Student: The target is a DUF302 domain-containing protein: MSYYFTKTIEANFEDAIEKVTQALKSEGFGVLTEIDVKETLKKKLDVDFKKYKILGACNPPYAYKALQAEDKIGTMLPCNVIVIEQEENKIEVAAVDPVASMQAIKNESLSPIAGEIQAKLRKVIDSL

The starting nanobody is: QVQLVESGGGSVQAGGSLRLSCVASGDIFFIQAMGWFRQAPGKEREGVAALRRLSGDTYYADSVKGRFTVSLDNAKNTVYLQMNSLKPEDTALYYCAAGTVYSSKVLKPEKYDYWGQGTQVTVSA

Predicted complex (target, then binder):
């Protein structure tokens, strides 16, 4: 079982980020954090890396329910969505599968919350 | 929905300064970019200055670089435009805008979802 949903789209890198950000918004996710992996690796290690962005996506009502059910769930939040330039104009977008990522957490209260977020993130990826 | 309220417009002589403010309220959680646009009579609305909320990156039209500074106070959800060395050609109705636009299109007015009512800036010779 994979720990992510993925889709490759024909777009430039910046347009793909705009598209996934809009898709996230349509399912109630805002982007709270971002990491430019290429820029970070260049600055810290002086190495060239492919265009790779990590977006920390949050759906506040569901994040609140999850934090109420399991206060250490913050170690697995926010939900990451990544945007990777695999080739020129071939952009892979992947979102975490929270059901798979939370398998180590033994808390039945999380199962419905994780399932709903899973369905929303699957919709985000499928809509691209 | 997002509400944007501009203030700080007025009349000044060439060489003067003004500071515009725009307070954002409502459903601002999804906003990724905020910026300033302007429209002179008989002209199309054009991007002036904008920033991305998460990175803090700023963007300027060539005509205002070195003279205008855009900034954001996240605690107050307020974006500012400091306009120095004003020229008569800066005379326009200035609008605050907000949206989810990414960096290469941040000065494109058609990419913004929410707009203020505008504040007039008039620069006399």
């Amino acid at each position: 079982m994979s720990y992510y949903f993925t889709k490759t789209i024909e777009a430039n890198f910046e347009d793909a980020i705009e598209k996934v950000t809009q898709a996230l918004k349509s399912e109630g996710f805002g982007v709270l954090t971002e990491i430019d992996v290429k820029e970070t690796l260049k600055k810290k290690l002086d190495v060239d890396f492919k265009k790779y962005k990590i977006l920390g996506a949050c759906n506040p009502p569901y994040a609140y329910k999850a934090l109420q059910a399991e206060d250490k769930i913050g170690t697995m939040l926010p939900c990451n969505v990544i945007v990777i330039e695999q080739e020129e104009n071939k952009i892979e977008v992947a979102a975490v599968d929270p059901v798979a990522s939370m398998q180590a957490i033994k808390n039945e209260s999380l199962s419905p919350i994780a399932g709903e977020i899973q369905a929303k993130l699957r919709k985000v990826i499928d809509s691209l | 929905q997002v509400q944007l309220v501009e203030s700080g417009g007025g009349s000044v002589q060439a060489g003067g300064s003004l500071r515009l403010s725009c307070v954002a309220s409502g459903d601002i959680f999804f906003i990724q970019a905020m910026g300033w646009f302007r429209q002179a009579p008989g002209k199309e609305r054009e991007g002036v200055a904008a920033l991305r909320r998460l990175s803090g990156d700023t963007y300027y039209a060539d005509s205002v670089k070195g003279r205008f500074t855009v900034s954001l106070d996240n605690a107050k959800n307020t974006v500012y435009l400091q306009m120095n060395s004003l020229k008569p050609e800066d005379t326009a109705l200035y609008y605050c805008a907000a949206g989810t636009v990414y960096s290469s299109k941040v000065l494109k007015p058609e990419k913004y979802d929410y707009w203020g009512q505008g504040t007039q800036v008039t620069v006399s010779a």

Tutor: The structures and outcomes here all come from computation, not from binding measurements.

Student: Numbering straight along each chain, what does the nanobody mutation R52G do?

Tutor: It is predicted to diminish binding. R52, in CDR2, forms a salt bridge with the target's E34, and glycine has no side chain to offer. Losing that pairing may contribute, but the mutant's placement is too uncertain to tell. We keep the starting design.

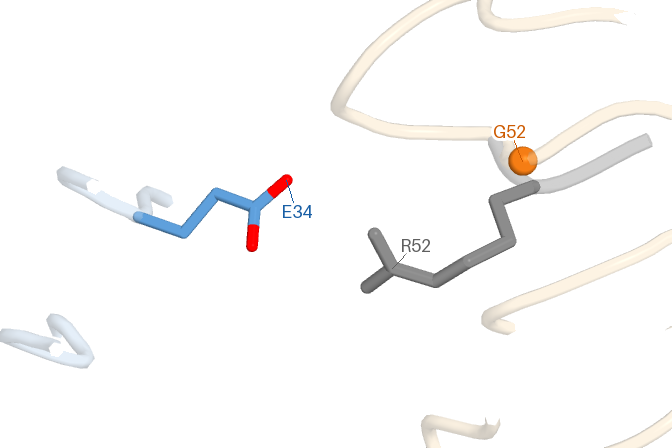
R52G beside target E34, with the old side chain in gray, the new one in orange and target residues in blue. Each close-up shows one of several predicted models, with close polar atoms joined by dashes; some don't hold up in repeat predictions, and the text doesn't count them.

Student: What about Y114R, in CDR3?

Tutor: That is predicted to be harmless, with no gain. The tyrosine only grazes the target's K25, and arginine finds no lasting partner, so little seems to be at stake. We keep tyrosine.

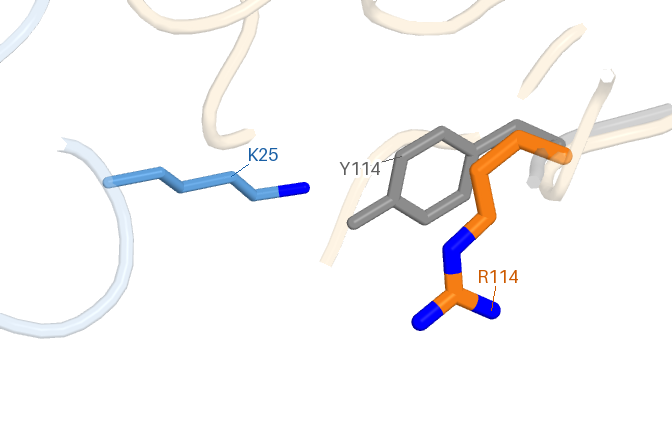
Y114R with target K25.

Student: And K105N, in the same loop?

Tutor: It scores level with the start and is set aside. The salt bridge to target D15 disappears, as does the one from binder R52, while binder T100 trades its hydrogen bond to target Q22 for one to K25. These exposed polar contacts appear able to rearrange at little net cost.

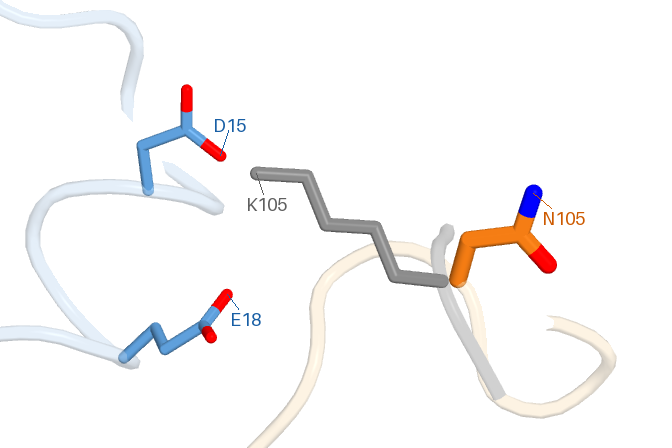
K105N with target D15 and E18.

Student: Suppose F30W and Y102R go in together?

Tutor: The pair is predicted to bind far worse and is dropped. In CDR1, F30 lies against the target's K25 and its G28 to G30 stretch. In CDR3, Y102 rests on target E14, I17 and E18, with hydrogen bonds to E18 and K53. Extra bulk or a new charge could disturb those fits, but no reliable binding position emerges, and neither mutation can be singled out.

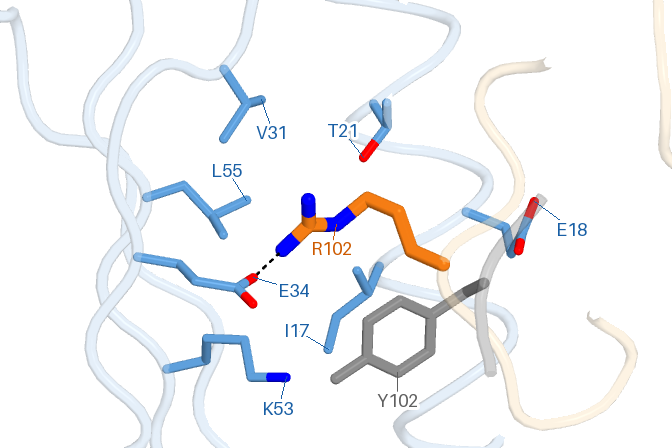
Y102R with target I17, E18, T21, V31, E34, K53 and L55.

Student: How does F30Y fare alone?

Tutor: It is predicted to be tolerated. The ring covers the same patch, and its hydroxyl adds a hydrogen bond to the backbone of target G28. That brings no clear benefit, perhaps because water satisfies those groups equally well. Phenylalanine stays.

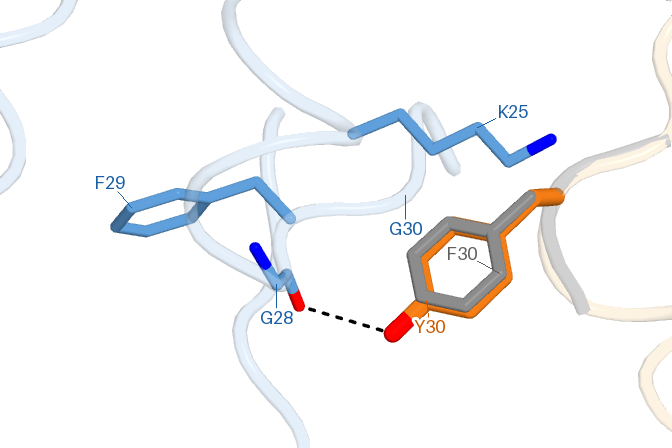
F30Y with target K25, G28, F29 and G30.

Student: What happens with V101I and S104F in CDR3?

Tutor: Together they are predicted to boost binding, giving a new best design so far. Isoleucine settles against target E18, which valine only brushed. Phenylalanine gives up serine's hydrogen bonds to target E14 and packs against E14 and I17. Binder R52 also loses its salt bridge. Covering more of this helix with nonpolar side chains probably outweighs the lost polar contacts, though the credit belongs to the pair.

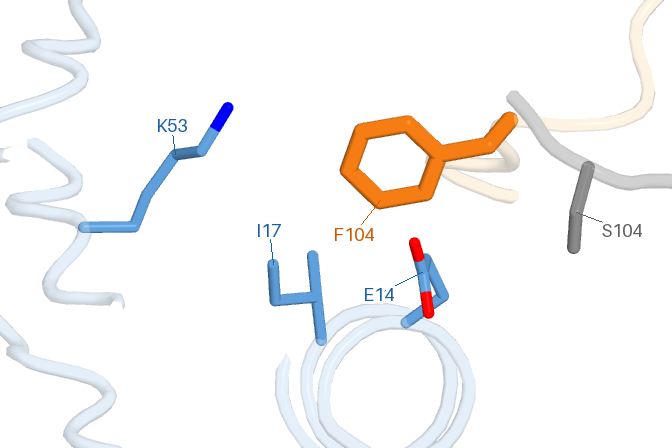
S104F with target E14, I17 and K53.

Student: On that design, what do R52Y and Y102R do?

Tutor: They score below it and are discarded. R52 was now only skimming target E34, and tyrosine makes no stable contact. At 102, arginine forms a salt bridge with E34 but brings its positive charge near target K53, which had a hydrogen bond with the tyrosine. Repulsion may offset the new pairing, though either mutation could be responsible.

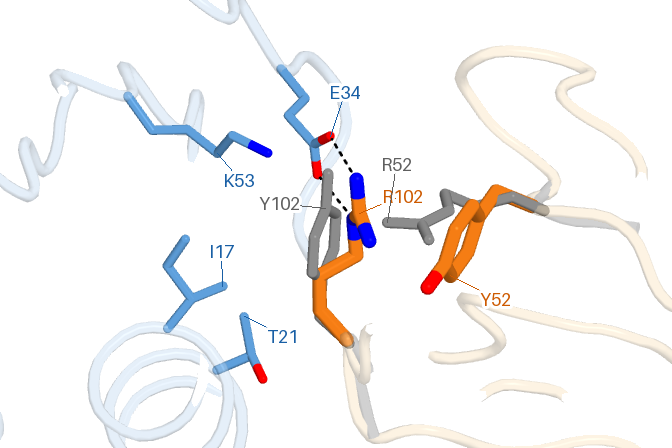
Y102R and R52Y with target I17, T21, E34 and K53.

Student: How about F30L?

Tutor: Leucine is predicted to be damaging, so we retain phenylalanine. It only grazes the target's K25, F29 and G30, and the binder's own F29 loses contact with target L32. A new salt bridge from binder D113 to target K25 does not rescue it. Glycines leave the backbone exposed here, which likely suits a flat ring.

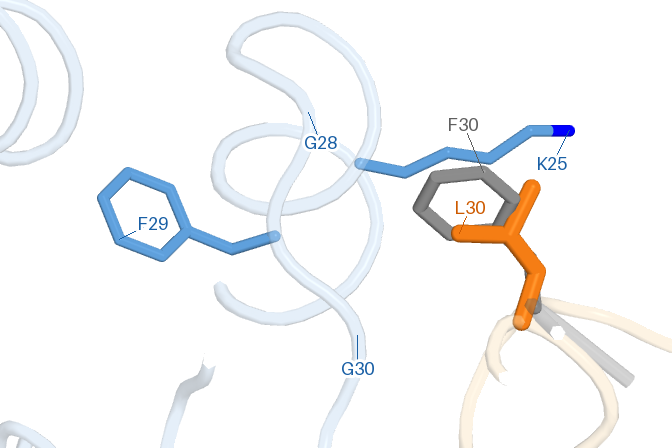
F30L with target K25, G28, F29 and G30.

Student: What does Y102F change?

Tutor: It scores about even with the best design so far and is not adopted. Hydrogen bonds to target E34 and K53 go, the ring gains contact with target V31 and L55, and binder R52 recovers its salt bridge. The hydroxyl therefore looks dispensable.

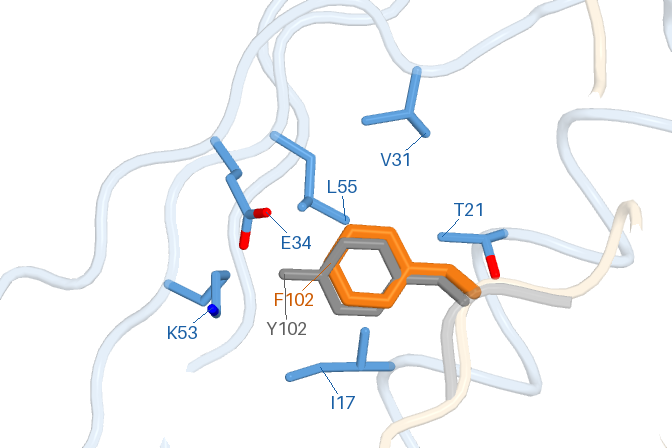
Y102F with target I17, T21, V31, E34, K53 and L55.

Student: And F30Y combined with S55T in CDR2?

Tutor: The combination is predicted to be harmless but no better, so neither is kept. Tyrosine again reaches the backbone of target G28, and threonine leans on target E34, which serine hardly reached. Added contacts need not add predicted strength.

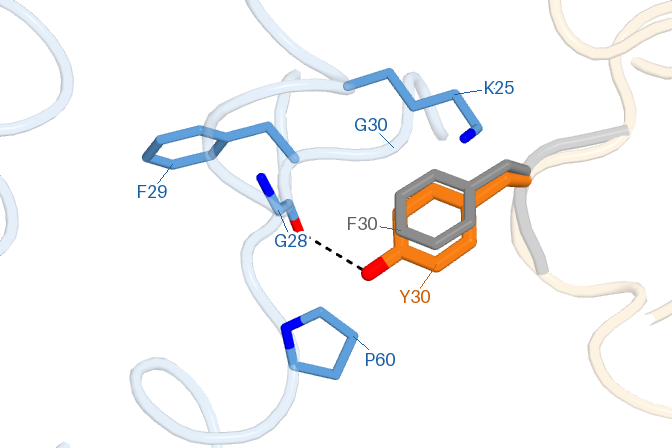
F30Y with target K25, G28, F29, G30 and P60.

Student: Does E110S in CDR3 matter?

Tutor: It is predicted to leave binding about the same. Neither side chain holds a contact with the target, which probably explains why. Glutamate stays.

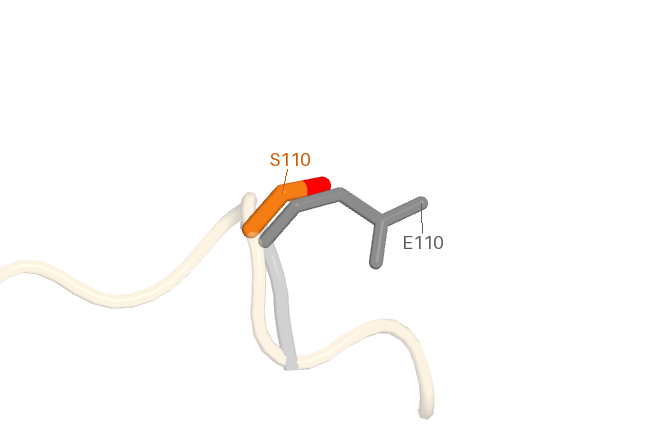
E110S, with no target residue near enough to draw.

Student: What is the outcome for Y102I?

Tutor: It is predicted to bind far better and becomes the best design so far. Tyrosine packed against target I17, T21 and E34, with hydrogen bonds to E34 and K53. Isoleucine nestles against I17 and V31, while its backbone forms a hydrogen bond with T21. Binder R52 regains its bridge to E34, but that also happened with Y102F, without benefit. My inference is that a compact, branched side chain fits this nonpolar spot better than a ring or a long charged chain.

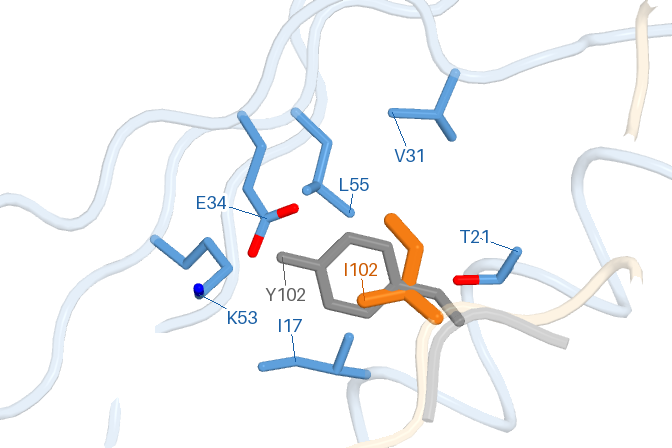
Y102I with target I17, T21, V31, E34, K53 and L55.

Student: Building on that, what about R52Q with F104Y?

Tutor: That pair is predicted to be harmful, and we drop it. Glutamine loses the salt bridge to target E34. Tyrosine keeps the packing on target E14 and I17 and adds a hydrogen bond to K53, but binder I102 loses its backbone bond to T21. The missing charge or a shifted CDR3 could each explain the decline.

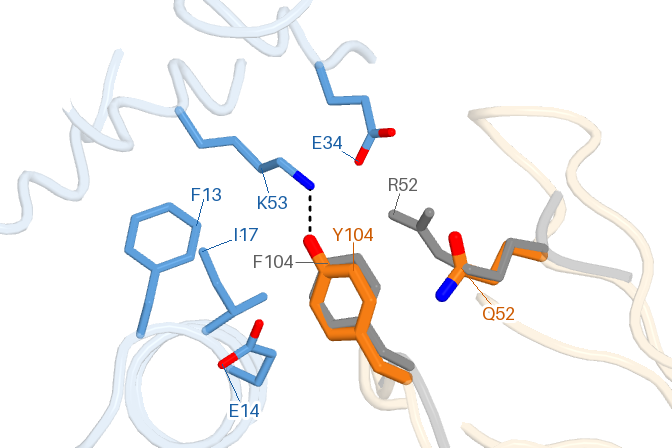
F104Y and R52Q with target F13, E14, I17, E34 and K53.

Student: How does I28T in CDR1 turn out?

Tutor: It is predicted to be tolerated, without improvement, so isoleucine remains. Although it is next to the binder's F29, neither residue at 28 engages the target consistently.

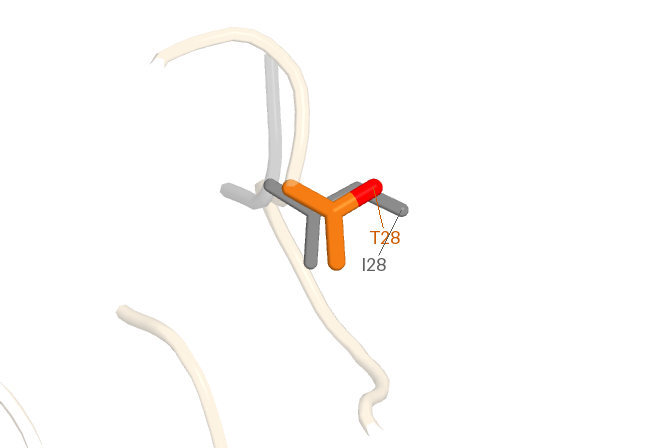
I28T, with no target residue within drawing range.

Student: And L54R together with I101M?

Tutor: They are predicted to diminish binding and are not carried forward. L54, in CDR2, lies along the target strand from V31 to E34. Arginine forms a hydrogen bond with the V31 backbone but packs only on V31 and L32. Likewise, I101 covers target E18, T21 and Q22, whereas methionine reaches just Q22. Binder T100 and I102 lose hydrogen bonds too. Both flexible replacements seem to fit less snugly, but their effects cannot be separated.

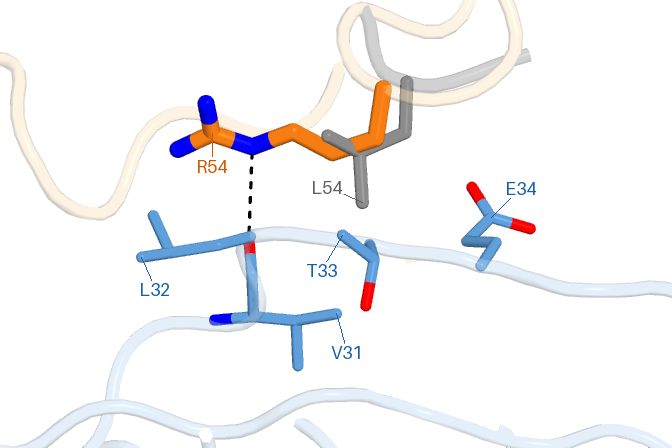
L54R with target V31, L32, T33 and E34.

Student: What does F30Y do now that 102 is isoleucine?

Tutor: It scores on a par with the best design so far, and phenylalanine stays. The hydrogen bond to the target's G28 backbone appears again, while packing on K25 is lost. Either ring seems to serve.

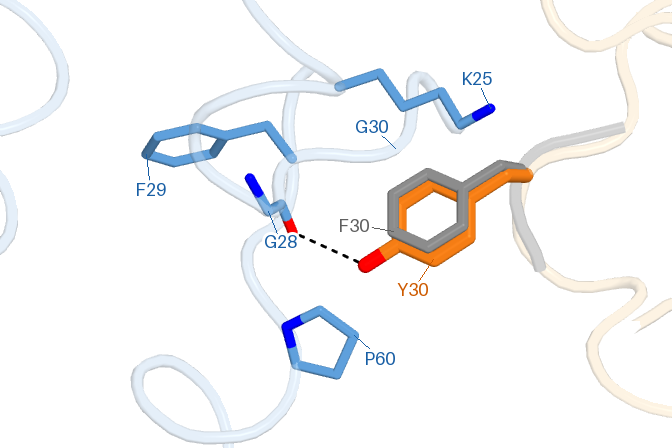
F30Y with target K25, G28, F29, G30 and P60.

Student: What about G99L in CDR3?

Tutor: Leucine is predicted to be advantageous, and we keep it. Neither residue has a persistent target contact, although binder K105 regains its salt bridge with target D15. That hardly explains the gain, since K105N lost the same bridge without penalty. Replacing a flexible glycine may steady the loop, but that is conjecture.

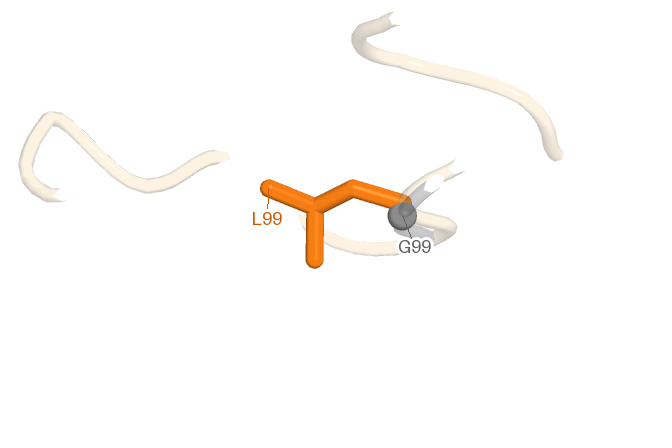
G99L, with no target residue close enough to show.

Student: Which design is best overall?

Tutor: The one carrying G99L, V101I, Y102I and S104F, all in CDR3. It is predicted to bind far better than the start, with a confidently modelled interface. Its sequence is: QVQLVESGGGSVQAGGSLRLSCVASGDIFFIQAMGWFRQAPGKEREGVAALRRLSGDTYYADSVKGRFTVSLDNAKNTVYLQMNSLKPEDTALYYCAALTIISFKVLKPEKYDYWGQGTQVTVSA

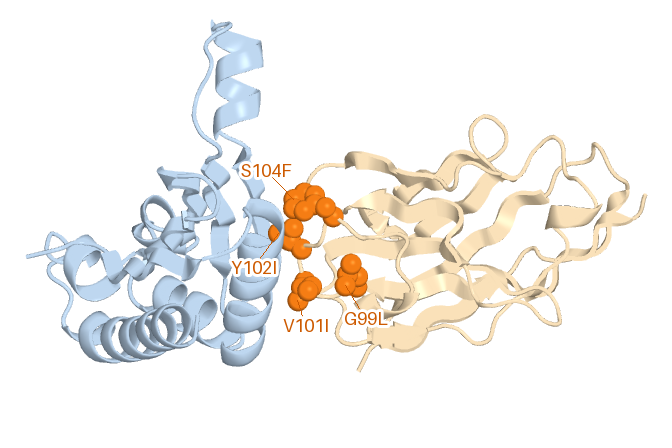
The whole final complex, with the target in pale blue, the binder in pale orange and side chains that differ from the start as orange spheres.

Student: So what does this target want from a binder?

Tutor: The predictions favor close nonpolar packing across its helix and neighboring strand. In CDR3, that means a compact, branched side chain at 102 against target I17, T21 and V31, supported by the pairing of I101 and F104 along the helix. Leucine is preferred to glycine at 99, apparently for an indirect reason.

In CDR1, they favor phenylalanine or tyrosine at 30, over the target's K25 to G30. The binder's F29 packs on target G30, L32, C58 and P60, though no round varies it. In CDR2, they favor keeping L54 along the strand and R52 near target E34. Every design replacing R52 scores lower, even though its salt bridge comes and goes.

They argue against leucine at 30 and, less firmly because these come in pairs, against tryptophan at 30, arginine at 54 or 102, and methionine at 101. The mutations at 28, 105, 110 and 114 make little predicted difference, and an extra hydrogen bond is a poor reason to give up a snug fit.